# Design review: a minibinder against a Nonomuraea ATPase domain protein

Target sequence: MGNSEVVLWRSTTLRRDARTSWHARQATGLWLADHDPAVRSDALQIVAELVANVVQHVPNGRGRNWVGLRLGFGDGFVRLEVIDPGTPSPVPCFAPRQAGPLAESGRGLGIVACLSLRQGTRLLAGGRRVVWADVAAG

Starting binder sequence: SKEEDDEDGLKFMAYELLEMLDSGLGVKDDIEANYKLMMSYLKKSSPKVQELIKGYVEEIEEKMAQ

In silico complex, binder last:
């Protein structure tokens, strides 16, 4: 479905802690070093916001030590994906329609909404959840 | 508990690796780095966790050999 239209290119696993956003920006910046500087700059801002949101919504103690980061390409865009190890509650915080105050109300989405073509969430196998955004790349 | 945290973290890493392998993700170095990370934590986990993760490891290694 959604991922079948995106070719995942790079992936890394990050420790979930206070430095996760910094590490995500470092990886994203490295991966996009040879890309359009404007695309890279937007991707860096977006990935920081996606990671901060995932890290701030820490689930119970199980499996919370890791976050995934993926970068891929689609037709005319770069896909950023931050993978949350999941929560006991299935309530999606980032779904565009039913997101909580942080994601849907518009007040917490300023940077992502301004810089991305589209964004959303999707459930993955093993209880994981992806939070993703597409950045225009020509 | 620590044992449950280890199991859940290793499953997370395994699922991420399997998705990279199943999607045909093109950067071998990322697959190898994530595999080494998973294996390093697996070695430090209890025998019970190692047994629970064994099937995932076998599948990952089989796909990496392709």
């Amino acid at each position: 479905m959604g991922n079948s239209e995106v070719v995942l290119w790079r992936s890394t696993t990050l420790r979930r802690d206070a430095r996760t956003s910094w590490h995500a920006r470092q990886a994203t910046g490295l991966w996009l070093a040879d890309h359009d500087p404007a695309v890279r700059s937007d991707a860096l801002q977006i990935v920081a916001e996606l990671v901060a949101n995932v890290v701030q919504h820490v689930p119970n103690g199980r499996g919370r030590n890791w976050v995934g980061l993926r970068l891929g390409f689609g037709d005319g865009f770069v896909r950023l994906e931050v993978i949350d190890p999941g929560t006991p509650s299935p309530v999606p915080c980032f779904a565009p329609r039913q997101a909580g105050p942080l994601a849907e109300s518009g007040r917490g989405l300023g940077i992502v909404a301004c810089l991305s073509l589209r964004q959303g969430t999707r459930l993955l196998a093993g209880g994981r959840r992806v939070v993703w955004a597409d950045v225009a790349a020509g | 508990s620590k044992e449950e945290d280890d199991e859940d973290g290793l499953k997370f890493m395994a699922y991420e690796l399997l998705e990279m392998l199943d999607s045909g993700l093109g950067v071998k170095d990322d697959i190898e780095a994530n595999y080494k990370l998973m294996m390093s934590y697996l070695k430090k986990s209890s025998p019970k966790v190692q047994e629970l993760i064994k099937g995932y490891v076998e599948e990952i290694e089989e796909k990496m050999a392709q």

The target is a histidine kinase-like ATPase domain-containing protein from Nonomuraea, possibly just one domain of it. The site consists mostly of strands, including the stretch from V7 to T13, a hydrophobic patch around W66 and I83, and the basic residues R70 and R128.

The 66-residue binder starts with helix 1 laying F12 on that patch and pairing E16 and E19 with those arginines. The following loop and helix 2 run along target L8 to T13, and binder L37 and Y41 rest on target W66. Each round applies one or more swaps to the incumbent, the best design so far. All structures and binding changes are computed predictions, not laboratory measurements.

## The end of helix 1

Round 1 makes the swap S23D, and the predicted effect is positive. Neither serine nor aspartate holds a lasting contact with the target, while binder F12 loses touch with target G68 and binder V27 with target W9. The contacts do not explain the gain, though extra negative charge may suit this arginine-rich site. S23D is carried forward.

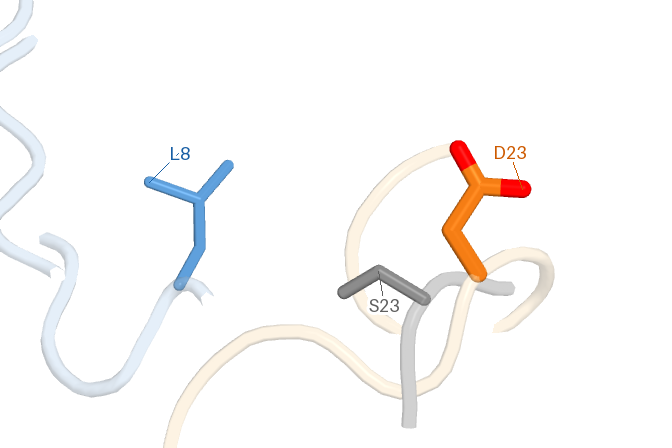
S23D is shown with target L8, with the old side chain gray, the new one orange and target residues blue, as in all close-ups. Only one of the repeated predictions is pictured each time, with dashes for its possible hydrogen bonds; the text follows the consensus of the predictions, so the two can differ.

Round 2 tries E19Q, with a strongly negative predicted effect. The glutamate forms salt bridges with target R70 and R128, whereas glutamine offers only a hydrogen bond to R70. The side chains are nearly the same size, which points to the lost charge as the cause.

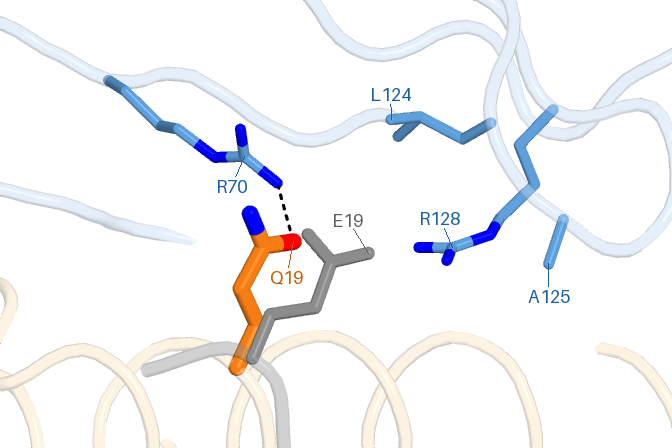
E19Q is shown with target R70, L124, A125 and R128.

For E19A in round 3, the predicted effect is negative. Alanine gives up the salt bridges and only grazes target R70, again suggesting that the acid matters. Binder F12 gains packing on target T13 and G68, but whether that makes alanine less costly than glutamine is unclear. The incumbent keeps E19.

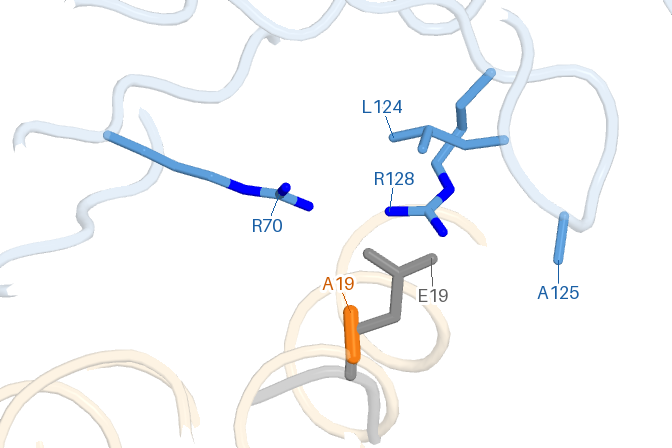
E19A is shown with target R70, L124, A125 and R128.

## The loop beside the target strand

Round 4 introduces G26T, and its predicted effect is positive. Glycine brushes target L8, W9 and R10, and threonine is just as lightly engaged with W9 and S11. More changes nearby: binder L25 gains packing on target V7 and a backbone-to-backbone hydrogen bond with target W9. Binder D23 takes over from E16 in pairing with target R70, while binder D5 loses hydrogen bonds to the backbone of target R62 and G63. Threonine is less flexible than glycine and may settle the loop against the strand. The incumbent becomes S23D/G26T.

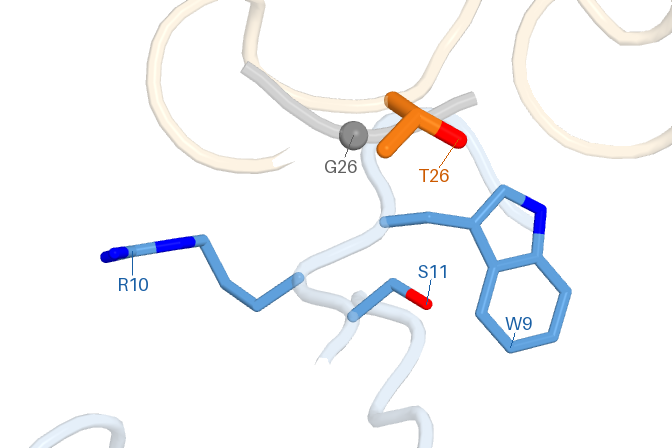
G26T is shown with target W9, R10 and S11.

## Across the binding face

Round 5 combines D8N/F12Q/N34S, and the predicted effect is strongly negative. The variant cannot be placed reliably on the target, so its contacts are unknown. In the incumbent, D8 skims target R62 and G63, F12 covers the hydrophobic patch, and N34 hydrogen-bonds to target S11 and T13. Losing the aromatic ring or shortening residue 34 could each be costly, but this round cannot separate the swaps. None is kept.

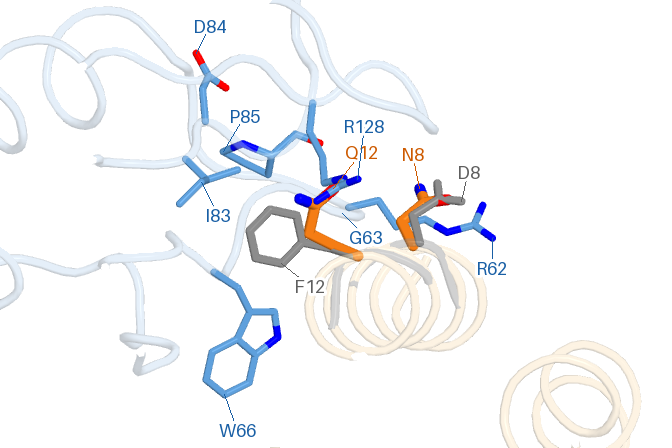
F12Q and D8N are laid onto the incumbent's pose, with target R62, G63, W66, I83, D84, P85 and R128.

D23T, in round 6, has a neutral predicted effect. Threonine drops the salt bridge to target R70 and finds no stable partner. Binder E19 also loses its bridge to target R128, while binder D5 gains one to target R62. Individual charge pairs thus seem able to trade off. D23 stays.

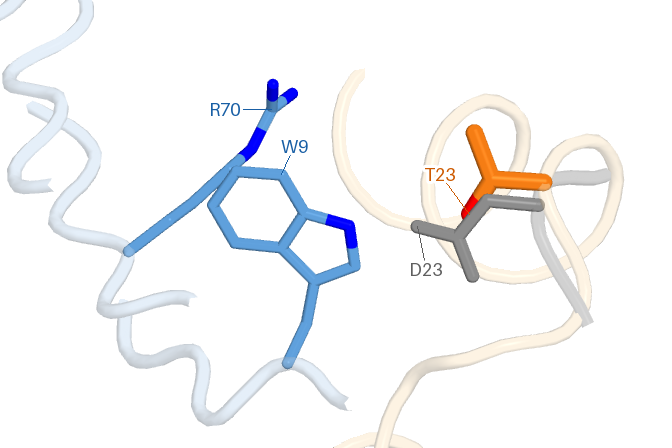
D23T is shown with target W9 and R70.

Round 7 tests D6I/Y15D/T26L and leaves the prediction essentially unchanged. Binder I6 lacks the aspartate's hydrogen bonds to target G63 and N65, and D15 still touches target R128 but no longer A125 or G126. Meanwhile binder L26 lies against target V7 and W9 and makes a backbone hydrogen bond with L8. Gains and losses may cancel, and the incumbent stands.

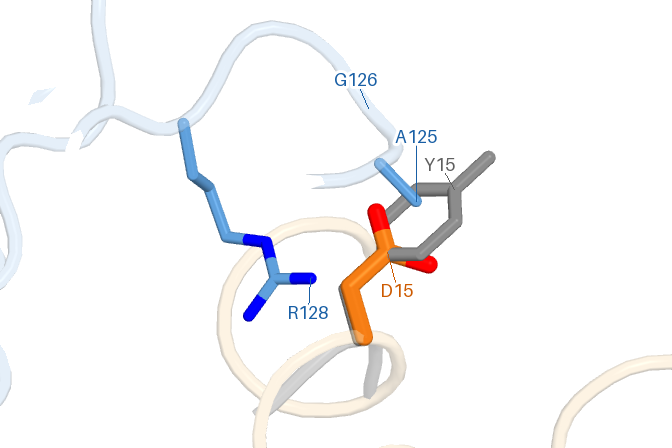
Y15D is shown with target A125, G126 and R128.

## Helix 2 at target S11 to T13

Round 8 makes the single swap N34M, for a large negative predicted effect. The asparagine hydrogen-bonds to the backbone of target S11 and T13 and to the T13 side chain, while resting against T12. With methionine, no dependable binding arrangement emerges. Its side chain has no amide to donate and accept those bonds, which probably accounts for the drop. The swap is discarded.

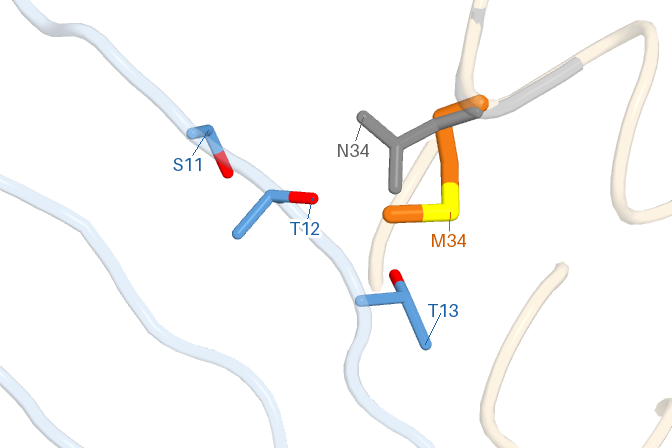
N34M is laid onto the incumbent's pose, with target S11, T12 and T13.

With N34L in round 9, the predicted effect is again strongly negative, and the binder's placement is again uncertain. Leucine is close to asparagine in size and branching but is nonpolar, so filling the space is apparently not enough. N34 remains.

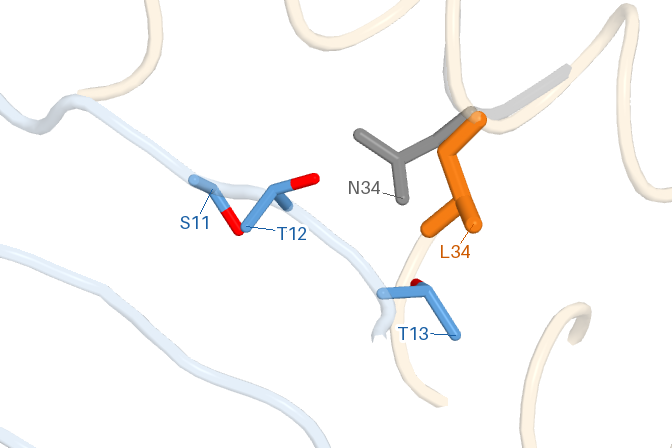
N34L is laid onto the incumbent's pose, with target S11, T12 and T13.

## Around target W9 and R70

Round 10 tries D23L, with no appreciable predicted effect. Leucine exchanges the salt bridge to target R70 for packing on target W9. Binder E16 and E19 now pair with R70, and M20 leans on it, so the other acids plausibly cover for the missing aspartate. The incumbent is retained.

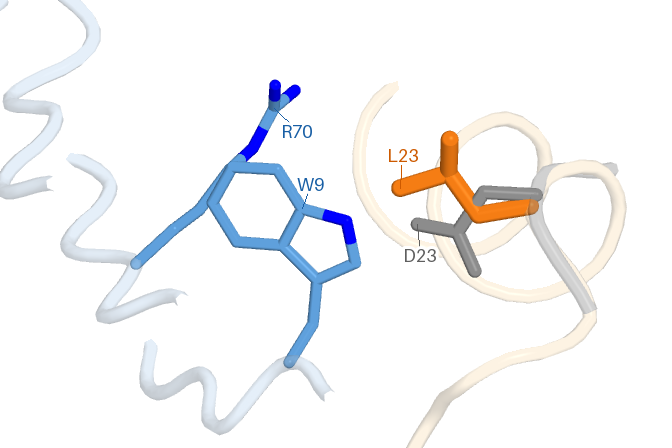
D23L is shown with target W9 and R70.

The predicted effect of T26Y in round 11 is neutral. Where threonine makes only glancing contact, the ring lies against target W9, S11 and R70. Binder M20 loses its contact with target S11, however, and R70 pairs with binder E16 and E19 in place of D23. The extra packing seems to rearrange the interface without net benefit, and T26 stays.

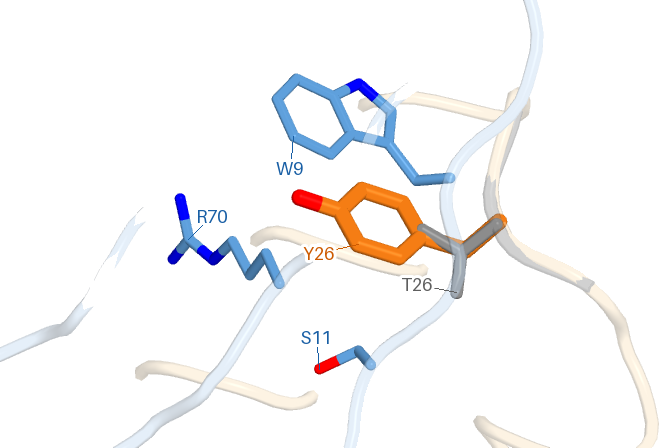
T26Y is shown with target W9, S11 and R70.

## The start of helix 1

Round 12 tests E3T, and the prediction hardly moves. Neither residue engages the target consistently, as expected of a position outside the interface. The swap is not adopted.

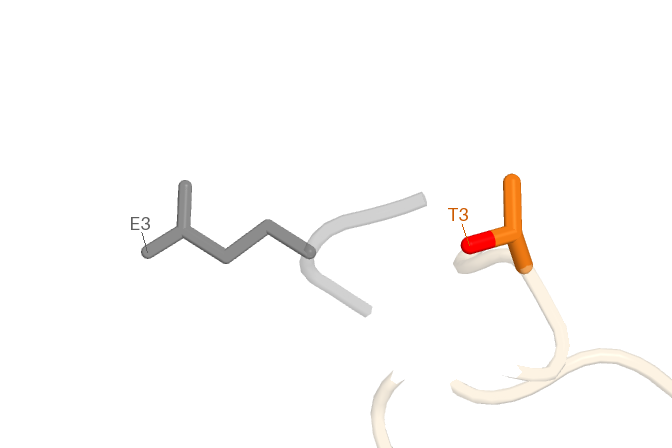
E3T is shown with the old binder laid onto the new pose and no target residue near enough to draw.

In round 13, the binder swap G9W has a negative predicted effect. The glycine lightly touches target G63 and W66. The new tryptophan presses against W66, but binder M13 loses its own contact there, suggesting that the bulky ring crowds out a useful neighbour. G9 is kept.

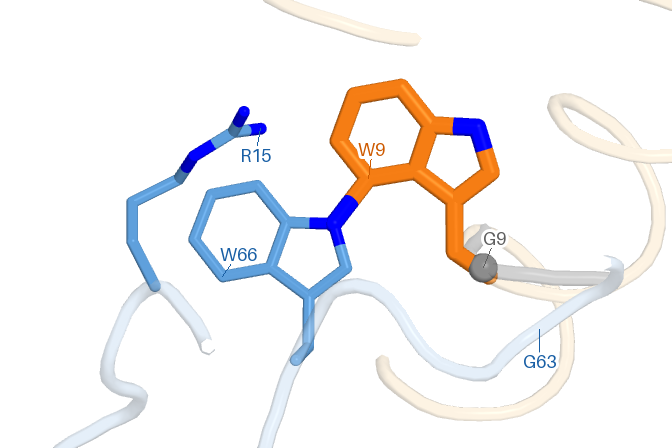
G9W is shown with target R15, G63 and W66.

## The helices and their connecting loop

Round 14 makes the swap N34Y, and the predicted effect is strongly negative. Tyrosine only grazes target T13, and the asparagine's hydrogen bonds are gone. The binder also shifts: M13 parts from target W66, Y15 from target G126, and E19 loses its bridge to target R128. The ring is probably too large for this close approach to the strand. N34 stays.

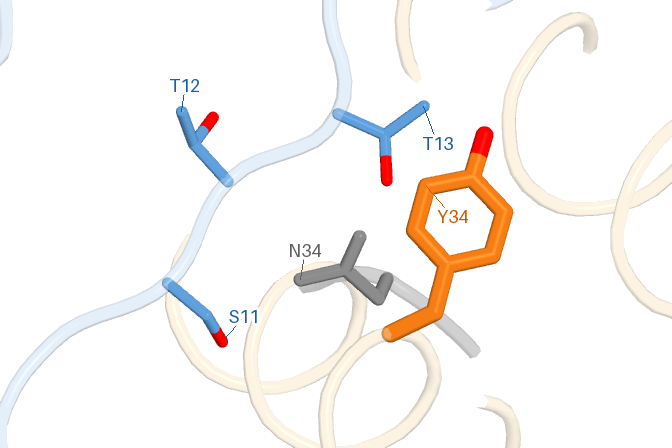
N34Y is shown with target S11, T12 and T13.

Round 15 combines D8S/Y15D/D30L, with a large negative predicted effect and no trustworthy model of the complex. In the incumbent, D8 has only faint contacts, Y15 lies on target A125, G126 and R128, and D30 makes a salt bridge with target R10 and a hydrogen bond to the S11 backbone. Leucine can form neither bond, and Y15D is tolerated within the round 7 combination, so D30L is the main suspect, though it is not tested alone. All are set aside.

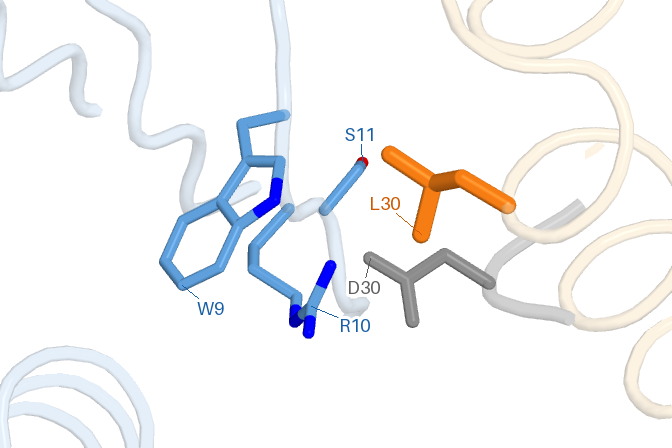
D30L is shown with target W9, R10 and S11.

Round 16 combines E19D/L25I/L52K, and the predicted effect is positive. Binder D19 preserves the salt bridge to target R128. I25 keeps the leucine's contact with target V7 and its backbone hydrogen bond to W9, and adds packing on V6 and W9. Binder position 52, in helix 3, has no persistent target contact before or after. The broader loop packing is a plausible cause, but no swap can be credited individually. All three enter the incumbent.

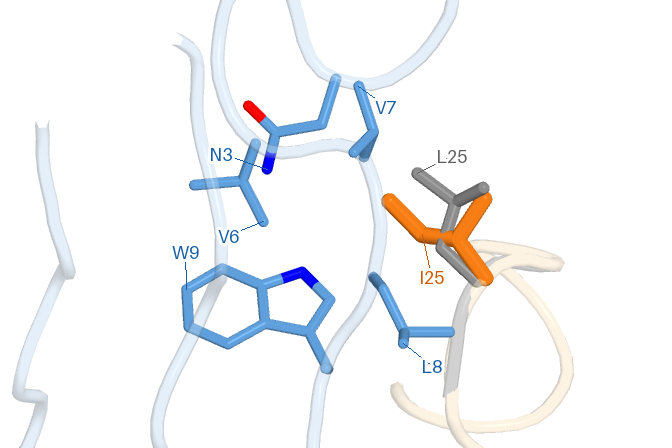
L25I is shown with target N3, V6, V7, L8 and W9.

## The whole interface

The best design overall is E19D/S23D/L25I/G26T/L52K. Relative to the start, the predicted effect is strongly positive, and the interface is modelled with confidence.

Final binder sequence: SKEEDDEDGLKFMAYELLDMLDDGITVKDDIEANYKLMMSYLKKSSPKVQEKIKGYVEEIEEKMAQ

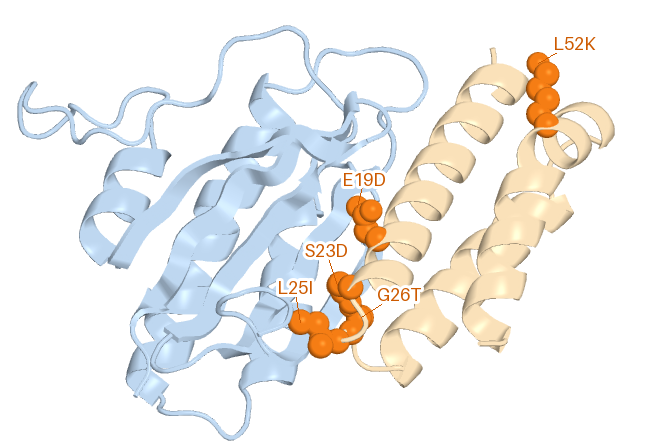
The final complex is shown with the target pale blue, the binder pale orange and side chains that differ from the start as orange spheres.

The predictions favor a binder that hydrogen-bonds along the backbone of the target's V7 to T13 strand. Asparagine at binder position 34 is the clearest preference. In the loop, threonine is favored over glycine at 26, and the best design has a branched hydrophobic side chain at 25. Facing target R70 and R128, the predictions favor an acid at binder position 19, either glutamate or aspartate. Position 23 is more permissive: aspartate improves on serine, but threonine and leucine do about as well as aspartate once T26 is present.

Binder F12, M13, L37 and Y41 supply hydrophobic cover around target W66, and binder D30 pairs with target R10. They look worth preserving, although no single swap tests them. The predictions give no reward for extra bulk at binder position 26, and they argue against tryptophan at 9, an uncharged residue at 19, and hydrophobic or aromatic replacements at 34.